This site on NADH-quinone oxidoreductase subunit C posed a problem of mixed chemistry. Exposed aromatic rings and leucines lay among charged and hydroxyl-bearing side chains, so a binder had to cover nonpolar surface without leaving buried polar groups unpaired. All structures and binding effects described here were computed rather than measured, and may be mistaken.

Target sequence: MSEERNTEHMEEQGAPKAAAPSPAQQQLVDDLRAALPGLEPAVRSDGWVELNVPRERWLDVAQTLRDDPRLGFDYLSMVSAVDYMEKGFQVVYHLLALLANKKLVVKVDAPERDNPVVPSVVSIWPTANFHEREAWDLMGVRFEGHPNLKRILMREDWVGHPLRKDYVDERPPRERVTRETYYEDLRRSRER

The starting design, a 64-residue minibinder: MDEDLKEFLKMEAKYFGRAFGLDEEKFYNALRSAVEYLAEDEDDYWQKAKIVLFLVERYFLNRR

The predicted pose of the binder on its target:
């Protein structure tokens, strides 16, 4: 649910309709349907094409997204996880075809709350390595097949996954010092 | 900066260098330098790498 601010900012009077696909977006939807039978791509109101992929198909679908000549998604821009509490987690991938300037959002559900897992896509986009570690660190989603799935933001001895909606901070009152705390406060204020 | 993050930045430089005709080694060095300049310590490198690459992504994709 990122970057939709531009769409919301443009609607004043006669509210803008749900995004009608541009010719490029429609072509991408058609190419996805042709390359990935049984999946239902759709254009979001913010202009991204979105695809929901069952996790058992995700690694094969990821391979096709990168390698099919109609698609060519060679760049993984972001991996994030959404916490749906008892419904589990959803991992969200932002993909780009850099040269063709195409963009796609993929969503993969991990419907269990305890030990949620999806396949790692490091074998497809090696830059997923750090993105997947961040999602594991903050949200607790495991990435099966990741070569070194360990914390990257929290200290190694941190207990729990701090961005989960039911996270309870049980640390002692003694705080970690100085520079890191300052920049985390700045980062939070900047993201609002 | 640890070796895993250096490899990450090298791969990012390779992707952008191939897509936009950039010298991969020079671009990697530029990315690394920017991250090291912006980061306060080693724990901050990944967050700054994401910011730098987000800006790079916007710069190159909006040029066409």
């Amino acid at each position: 649910m990122s970057e939709e601010r531009n769409t919301e900012h443009m609607e004043e009077q006669g509210a803008p309709k749900a995004a009608a696909p541009s010719p490029a977006q429609q072509q991408l939807v058609d190419d996805l349907r042709a390359a990935l039978p049984g999946l239902e791509p759709a254009v979001r109101s913010d202009g991204w094409v979105e695809l929901n992929v069952p996790r058992e198909r995700w690694l094969d679908v990821a391979q096709t997204l990168r390698d099919d000549p109609r698609l060519g998604f060679d760049y993984l821009s972001m991996v994030s996880a959404v916490d749906y509490m008892e419904k589990g987690f959803q991992v969200v991938y932002h993909l780009l075809a850099l040269l063709a300037n195409k963009k796609l959002v993929v969503k993969v559900d991990a419907p269990e709350r305890d030990n949620p897992v999806v396949p790692s896509v490091v074998s497809i986009w090696p830059t997923a390595n750090f993105h997947e570690r961040e999602a594991w660190d903050l949200m607790g989603v495991r990435f099966e097949g990741h070569p070194n799935l360990k914390r990257i933001l929290m200290r190694e001895d941190w207990v729990g996954h701090p961005l989960r909606k039911d996270y309870v901070d049980e640390r002692p009152p003694r705080e970690r010092v100085t520079r890191e705390t300052y920049y985390e406060d700045l980062r939070r204020s900047r993201e609002r | 900066m640890d070796e895993d993050l250096k490899e990450f930045l090298k791969m990012e430089a390779k992707y952008f260098g191939r897509a936009f005709g950039l010298d991969e080694e020079k671009f990697y060095n530029a990315l690394r330098s920017a991250v090291e300049y912006l980061a306060e310590d080693e724990d901050d490198y990944w967050q700054k790498a994401k910011i730098v690459l987000f800006l790079v992504e916007r710069y190159f994709l909006n040029r066409r």

The binder met the target mainly through helices 1 and 3. Each variant was made from, and compared with, the working design, meaning the best one up to that point.

## Variant 1: D4P+L5F

With D4P+L5F, computed binding went down. Binder Asp4 and Leu5, near the start of helix 1, had both rested against target Phe130, and the variant could not be placed reliably on the target. Proline may have disturbed the helix, or phenylalanine may have crowded the target ring, but the two effects were not separated.

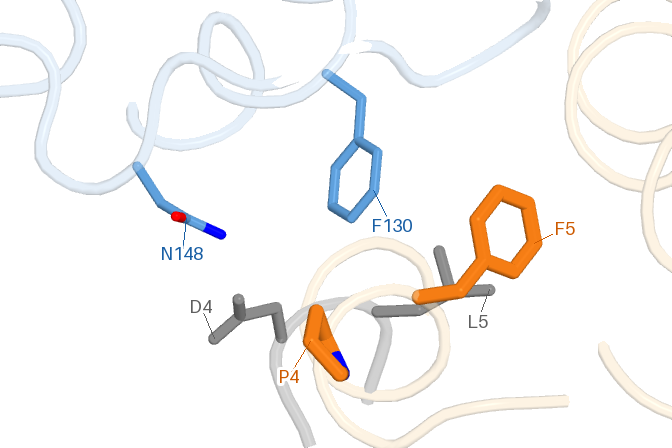
D4P+L5F near target Phe130 and Asn148, with old side chains in gray, new ones in orange and target residues in blue. In every panel, a dashed line is a polar contact in that particular model; a bond that most other predictions lack is treated as absent in the text.

## Variant 2: E12S+D41V

E12S+D41V lowered computed binding. In helix 1, binder Glu12 had hydrogen-bonded to target Tyr75 and touched target Thr127, whereas binder Asp41, in a loop, had no lasting contact. The new binding arrangement was uncertain. Serine may have been too short to reach the tyrosine, although a cost from the loop valine could not be excluded.

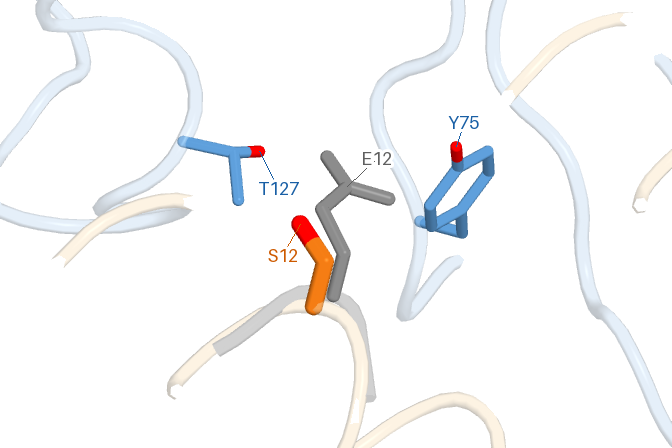
E12S overlaid on the earlier design's pose, with target Tyr75 and Thr127.

## Variant 3: W46Q

The single mutation W46Q sent computed binding down. Binder Trp46, in helix 3, had lain against target Phe130, His131 and Ile152, and with glutamine no dependable complex emerged. This patch probably favored the broad indole ring, whose nonpolar face a smaller, flexible amide could not replace.

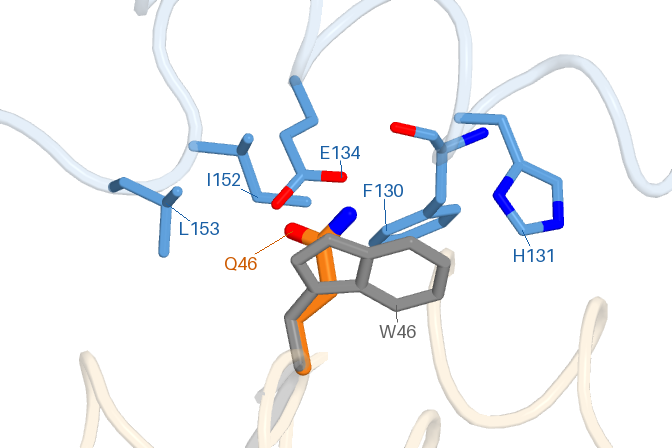
W46Q superimposed on the earlier pose, among target Phe130, His131, Glu134, Ile152 and Leu153.

## Variant 4: E40D

After E40D, computed binding stayed about the same. Binder Glu40 had reached from its loop to touch and hydrogen-bond with target Tyr183, while the shorter aspartate held no persistent contact. That interaction therefore appeared to contribute little. The mutation was not kept.

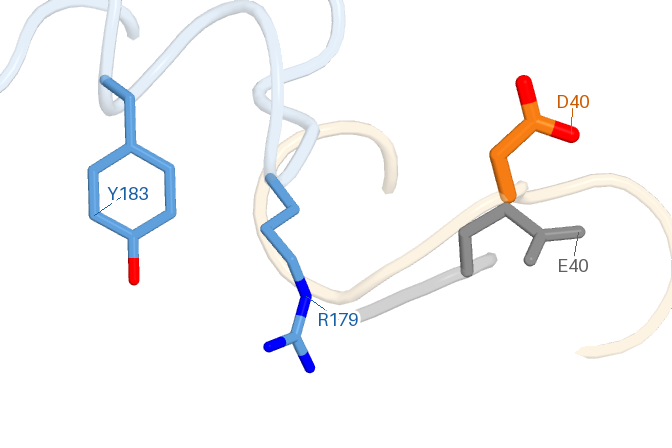
E40D with target Arg179 and Tyr183.

## Variant 5: D4W+A19N+E40I

Combining D4W+A19N+E40I reduced computed binding. Binder Asp4, Ala19 and Glu40 had contacted target Phe130, Leu98 and Tyr183, respectively, and their replacements could not be located with confidence. Since E40D had given up the loop hydrogen bond at little cost, likelier causes included the bulk of tryptophan or a short polar amide beside the target leucine.

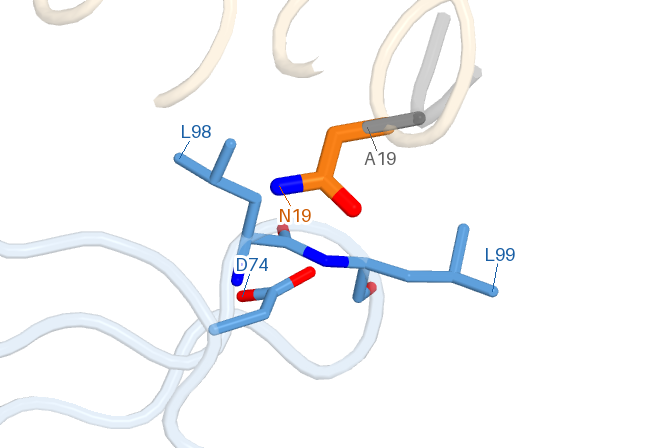
A19N laid onto the earlier pose, beside target Asp74, Leu98 and Leu99.

## Variant 6: F8Y+L53I

With F8Y+L53I, computed binding went up, and this variant became the working design. In helix 1, binder Phe8 had touched target Thr127 and Phe130, while Tyr8 lay against target Phe130 and His131. Binder position 53, in helix 3, only grazed target Tyr75 before and after.

Nearby, binder Asp4 gained a salt bridge to target Arg133, and binder Glu7 and Met11 met target Phe130. Binder Leu5, Glu12 and Trp46 lost contact with target Phe130, Thr127 and His131, respectively. Tyrosine, which kept the ring and added a polar edge near a histidine, was the more plausible contributor, though it was not tested alone.

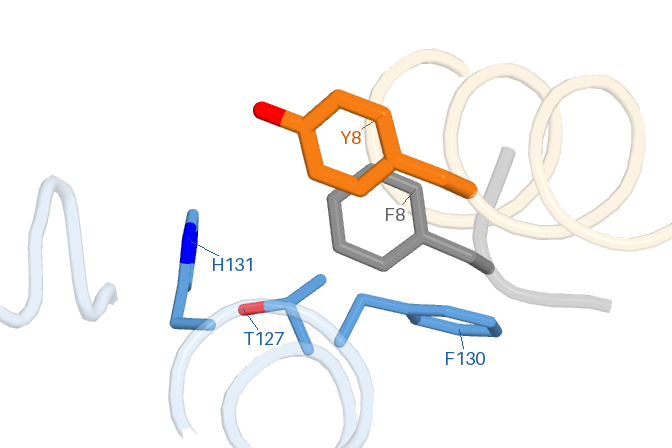
F8Y with target Thr127, Phe130 and His131.

## Variant 7: E7Q+A19K+E42F

E7Q+A19K+E42F drove computed binding sharply down. Binder Glu7 had leaned on target Phe130 and binder Ala19 on target Leu98, while Glu42 in binder helix 3 had no stable partner. No reliable placement was found. Each mutation made the binder more positive, but the contacts did not reveal which mattered.

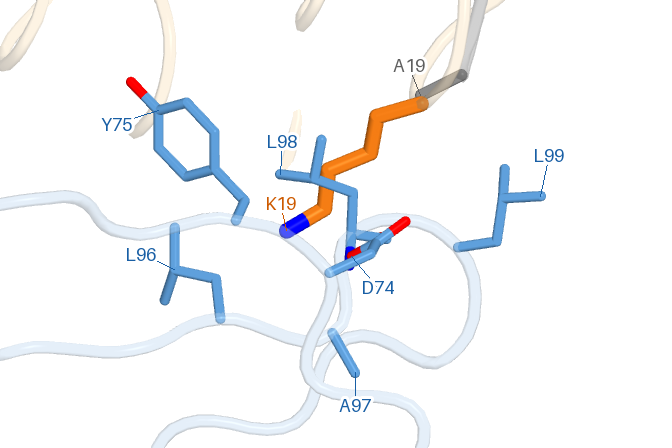
A19K overlaid on the earlier pose, near target Asp74, Tyr75, Leu98 and Leu99.

## Variant 8: F20Y

F20Y left computed binding essentially level and was not adopted. Binder Phe20, in helix 1, had touched target Leu98, and tyrosine reached both that residue and target Leu99. The shared ring probably did the useful work, as leucine side chains offer a hydroxyl no hydrogen bond.

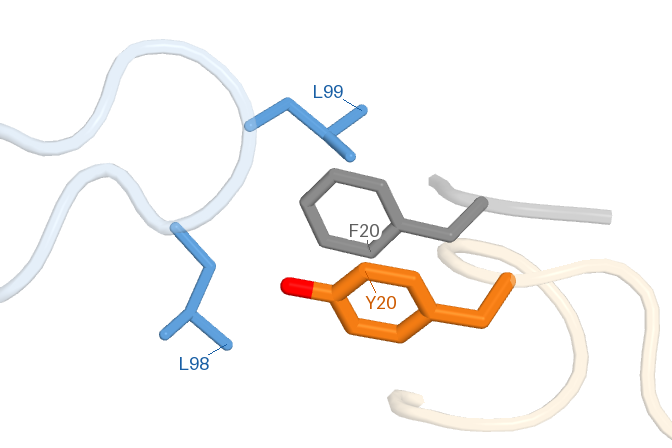
F20Y beside target Leu98 and Leu99.

## Variant 9: E12N+A19K+R64Q

E12N+A19K+R64Q raised computed binding, and all three mutations were carried forward. Binder Asn12 kept the hydrogen bond to target Tyr75 but gave up glutamate's packing against the ring. Where binder Ala19 had touched target Leu98, Lys19 formed a salt bridge with target Asp74 and lay along target Leu99. At the binder's C-terminus, Gln64 exchanged arginine's hydrogen bond to the target Leu99 backbone for packing against that residue, and stayed against target Asn101.

The binder also shifted, gaining a hydrogen bond from its Lys50 to target Tyr182 and bringing its Phe54 against target Ser189 and Arg190. Adding a positive charge and removing a negative one near the target aspartate may have helped, but no mutation was isolated. A19K had also been in variant 7, so that loss probably depended on the surrounding residues.

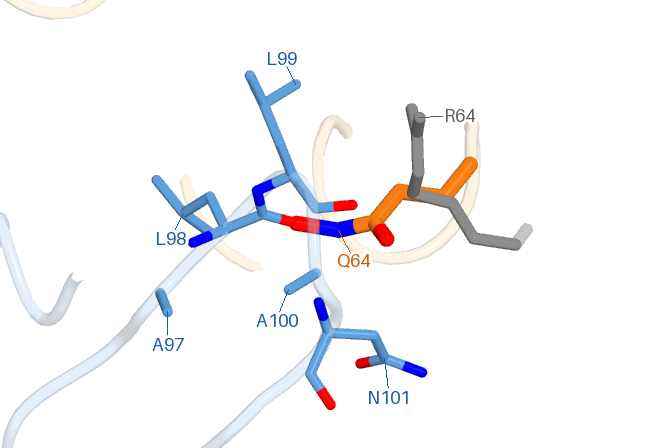
R64Q with target Ala97, Leu98, Leu99, Ala100 and Asn101.

## Variant 10: Y8H+Y15I+F54Y

After Y8H+Y15I+F54Y, computed binding fell steeply. In the working design, binder Tyr8 touched target Thr127, Phe130 and His131, and binder Phe54 met target Ser189 and Arg190. Binder Tyr15, in helix 1, hydrogen-bonded to target Asp74 while covering target Tyr75 and Leu98. The variant gave no trustworthy complex. Isoleucine could supply neither ring nor hydroxyl, which made Y15I a reasonable suspect without clearing the others.

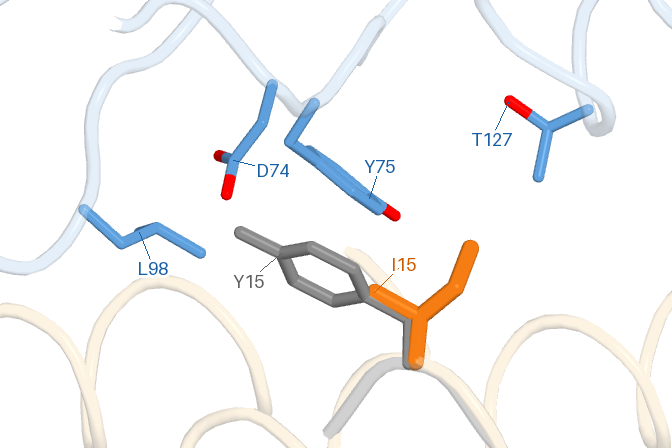
Y15I superimposed on the earlier pose, with target Asp74, Tyr75, Leu98 and Thr127.

## Variant 11: F16H+K50H

The pair F16H+K50H brought a large drop in computed binding. Binder Phe16, in helix 1, had sat against target Tyr75 and Leu98. From helix 3, binder Lys50 had engaged the target through a salt bridge to Glu134, a hydrogen bond to Tyr182 and contact with Leu186. The new geometry was unresolved. Histidine, more polar than phenylalanine and lacking lysine's reach and dependable charge, could have been a poor substitute at either position.

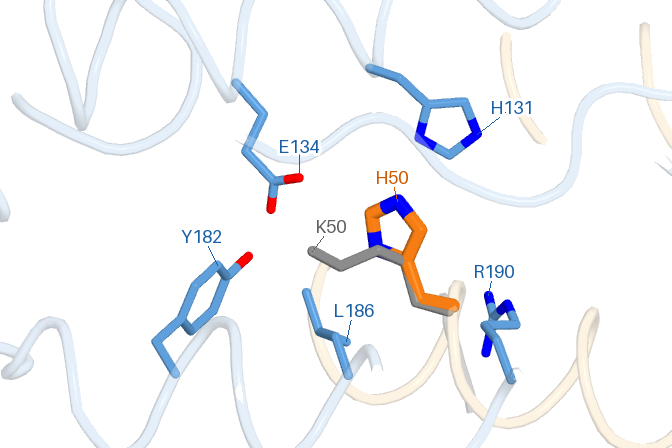
K50H laid onto the earlier pose, near target His131, Glu134, Tyr182 and Leu186.

## Variant 12: M11V+F20D+W46F

With M11V+F20D+W46F, computed binding went far down. Binder Met11 had covered target Pro126, Thr127 and Phe130; binder Phe20, target Leu98 and Leu99; and binder Trp46, target Phe130, Ile152 and Leu153. The variant had no well-defined position on the target. A carboxylate beside leucines and a smaller ring in place of the indole were both plausible penalties.

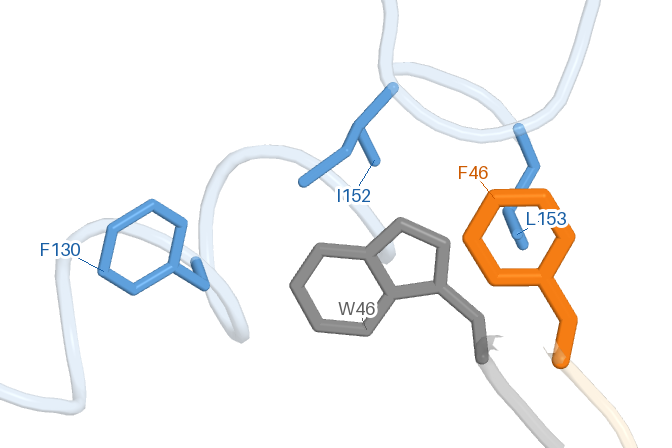
W46F overlaid on the earlier pose, with target Phe130, Ile152 and Leu153.

## Variant 13: E7Q+Q64N

E7Q+Q64N cut computed binding severely. Binder Glu7 had touched target Phe130, and binder Gln64 target Leu99 and Asn101; no credible arrangement remained afterward. These contacts did not explain so large an effect from such conservative mutations. E7Q had now appeared in two steep declines, which cast suspicion on it, though never in isolation.

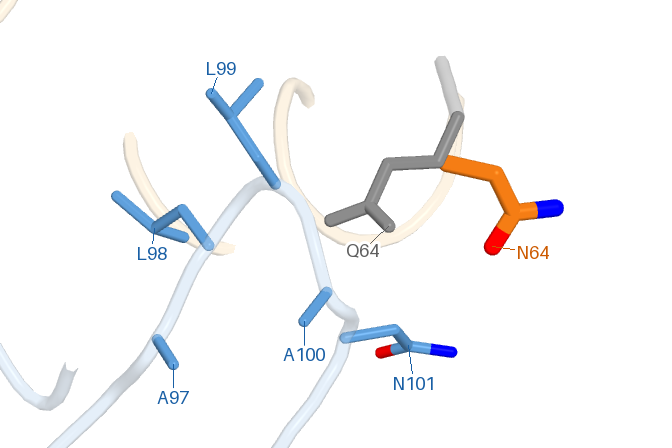
Q64N superimposed on the earlier pose, near target Leu98, Leu99 and Asn101.

## Variant 14: M11V

On its own, M11V moved computed binding up, and it entered the working design. Like methionine, Val11 in binder helix 1 contacted target Pro126, Thr127 and Phe130, although binder Asp4 lost touch with that phenylalanine. The compact valine may have covered the same patch with less flexibility to lose on binding. The result pointed to F20D, W46F or both as the problem in variant 12.

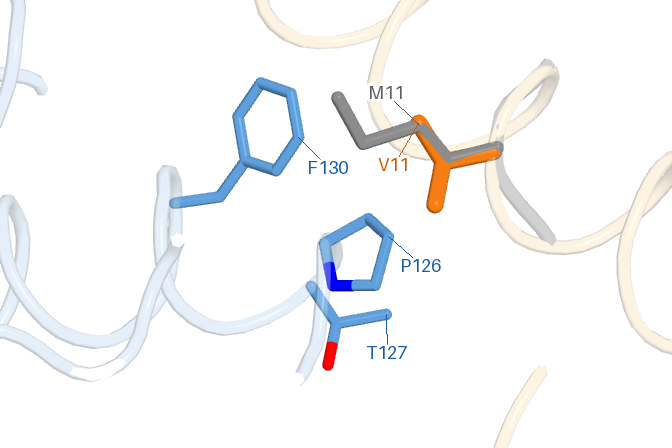
M11V with target Pro126, Thr127 and Phe130.

## Variant 15: E57M+R58V+Q64F

E57M+R58V+Q64F took computed binding down by a wide margin. In helix 3, binder Glu57 had hydrogen-bonded to target Tyr75 and Ser77 and rested against target Tyr75 and Leu96; methionine retained only the leucine contact. Binder Arg58 had hydrogen-bonded to the target Arg192 backbone while lying near the like-charged target Lys103, and valine made no regular contact. Binder Phe64 still touched target Leu99 but left target Asn101, and the whole binder moved. Losing the carboxylate that paired with the target hydroxyls was a likely but unproven cause.

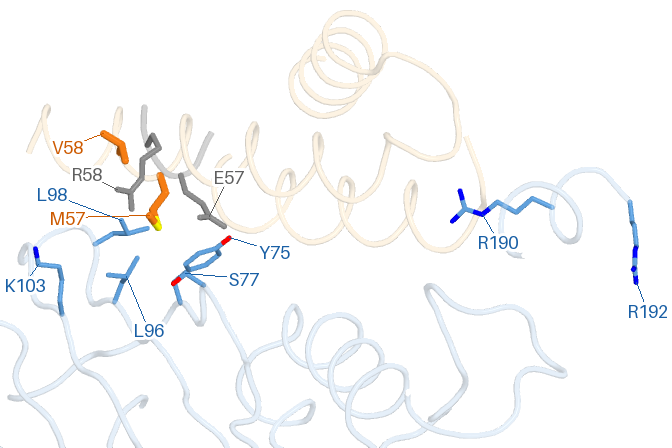
E57M+R58V with target Tyr75, Ser77, Leu96, Lys103 and Arg192.

## Variant 16: I53L+R58E+F60Y

With I53L+R58E+F60Y, computed binding went up, and the mutations were retained. Restoring binder Leu53 removed a glancing contact with target Tyr75, while binder Tyr60 brushed target Leu98 where phenylalanine had held no contact. Binder Glu58 had no steady partner, so both arginine's backbone hydrogen bond and its close approach to target Lys103 disappeared. Relief of charge repulsion may have contributed. If so, the same relief in variant 15 had been outweighed by other effects.

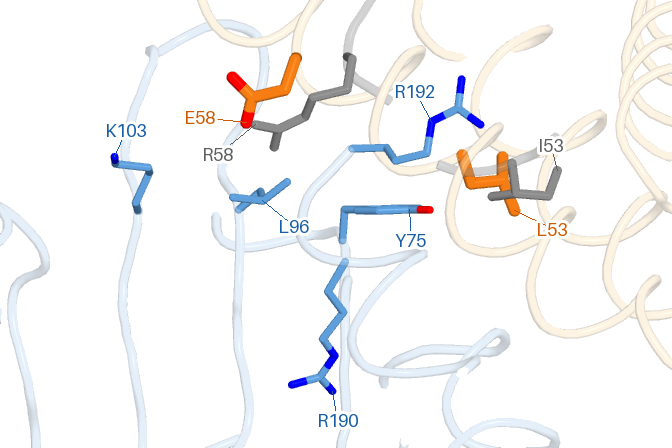
R58E+I53L with target Tyr75, Leu96, Lys103, Arg190 and Arg192.

## The final design

Variant 16 was the best design overall, with computed binding far above that of the start and a confidently predicted interface. Its net mutations were F8Y+M11V+E12N+A19K+R58E+F60Y+R64Q.

Final sequence: MDEDLKEYLKVNAKYFGRKFGLDEEKFYNALRSAVEYLAEDEDDYWQKAKIVLFLVEEYYLNRQ

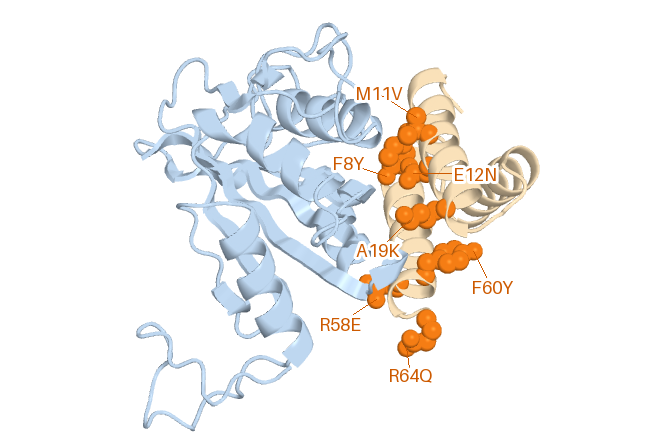
The final complex, with the target in pale blue, the binder in pale orange and side chains that differ from the start as orange spheres.

## What the predictions favored

Around target Phe130, the predictions favored large aromatic rings and a compact nonpolar side chain, supplied by binder Tyr8, Trp46 and Val11. The last two had support from single mutations. Across target Tyr75, Leu98 and Leu99, they favored aromatic cover from binder Tyr15, Phe16 and Phe20, with tyrosine tolerated at position 20.

Matched polar groups bordered these patches in the final model. Binder Asn12 and Glu57 hydrogen-bonded to target Tyr75, and the glutamate also reached target Ser77. Binder Lys19 and Lys50 paired with target Asp74 and Glu134, while binder Asp4 and Asp41 paired with target Arg133 and Arg176.

The predictions argued against replacing the interface aromatics with smaller polar or aliphatic residues, removing the charges of binder Glu7, Lys50 or Glu57, and leaving a positive charge near target Lys103. Most of these cautions came from combined mutations and were correspondingly tentative.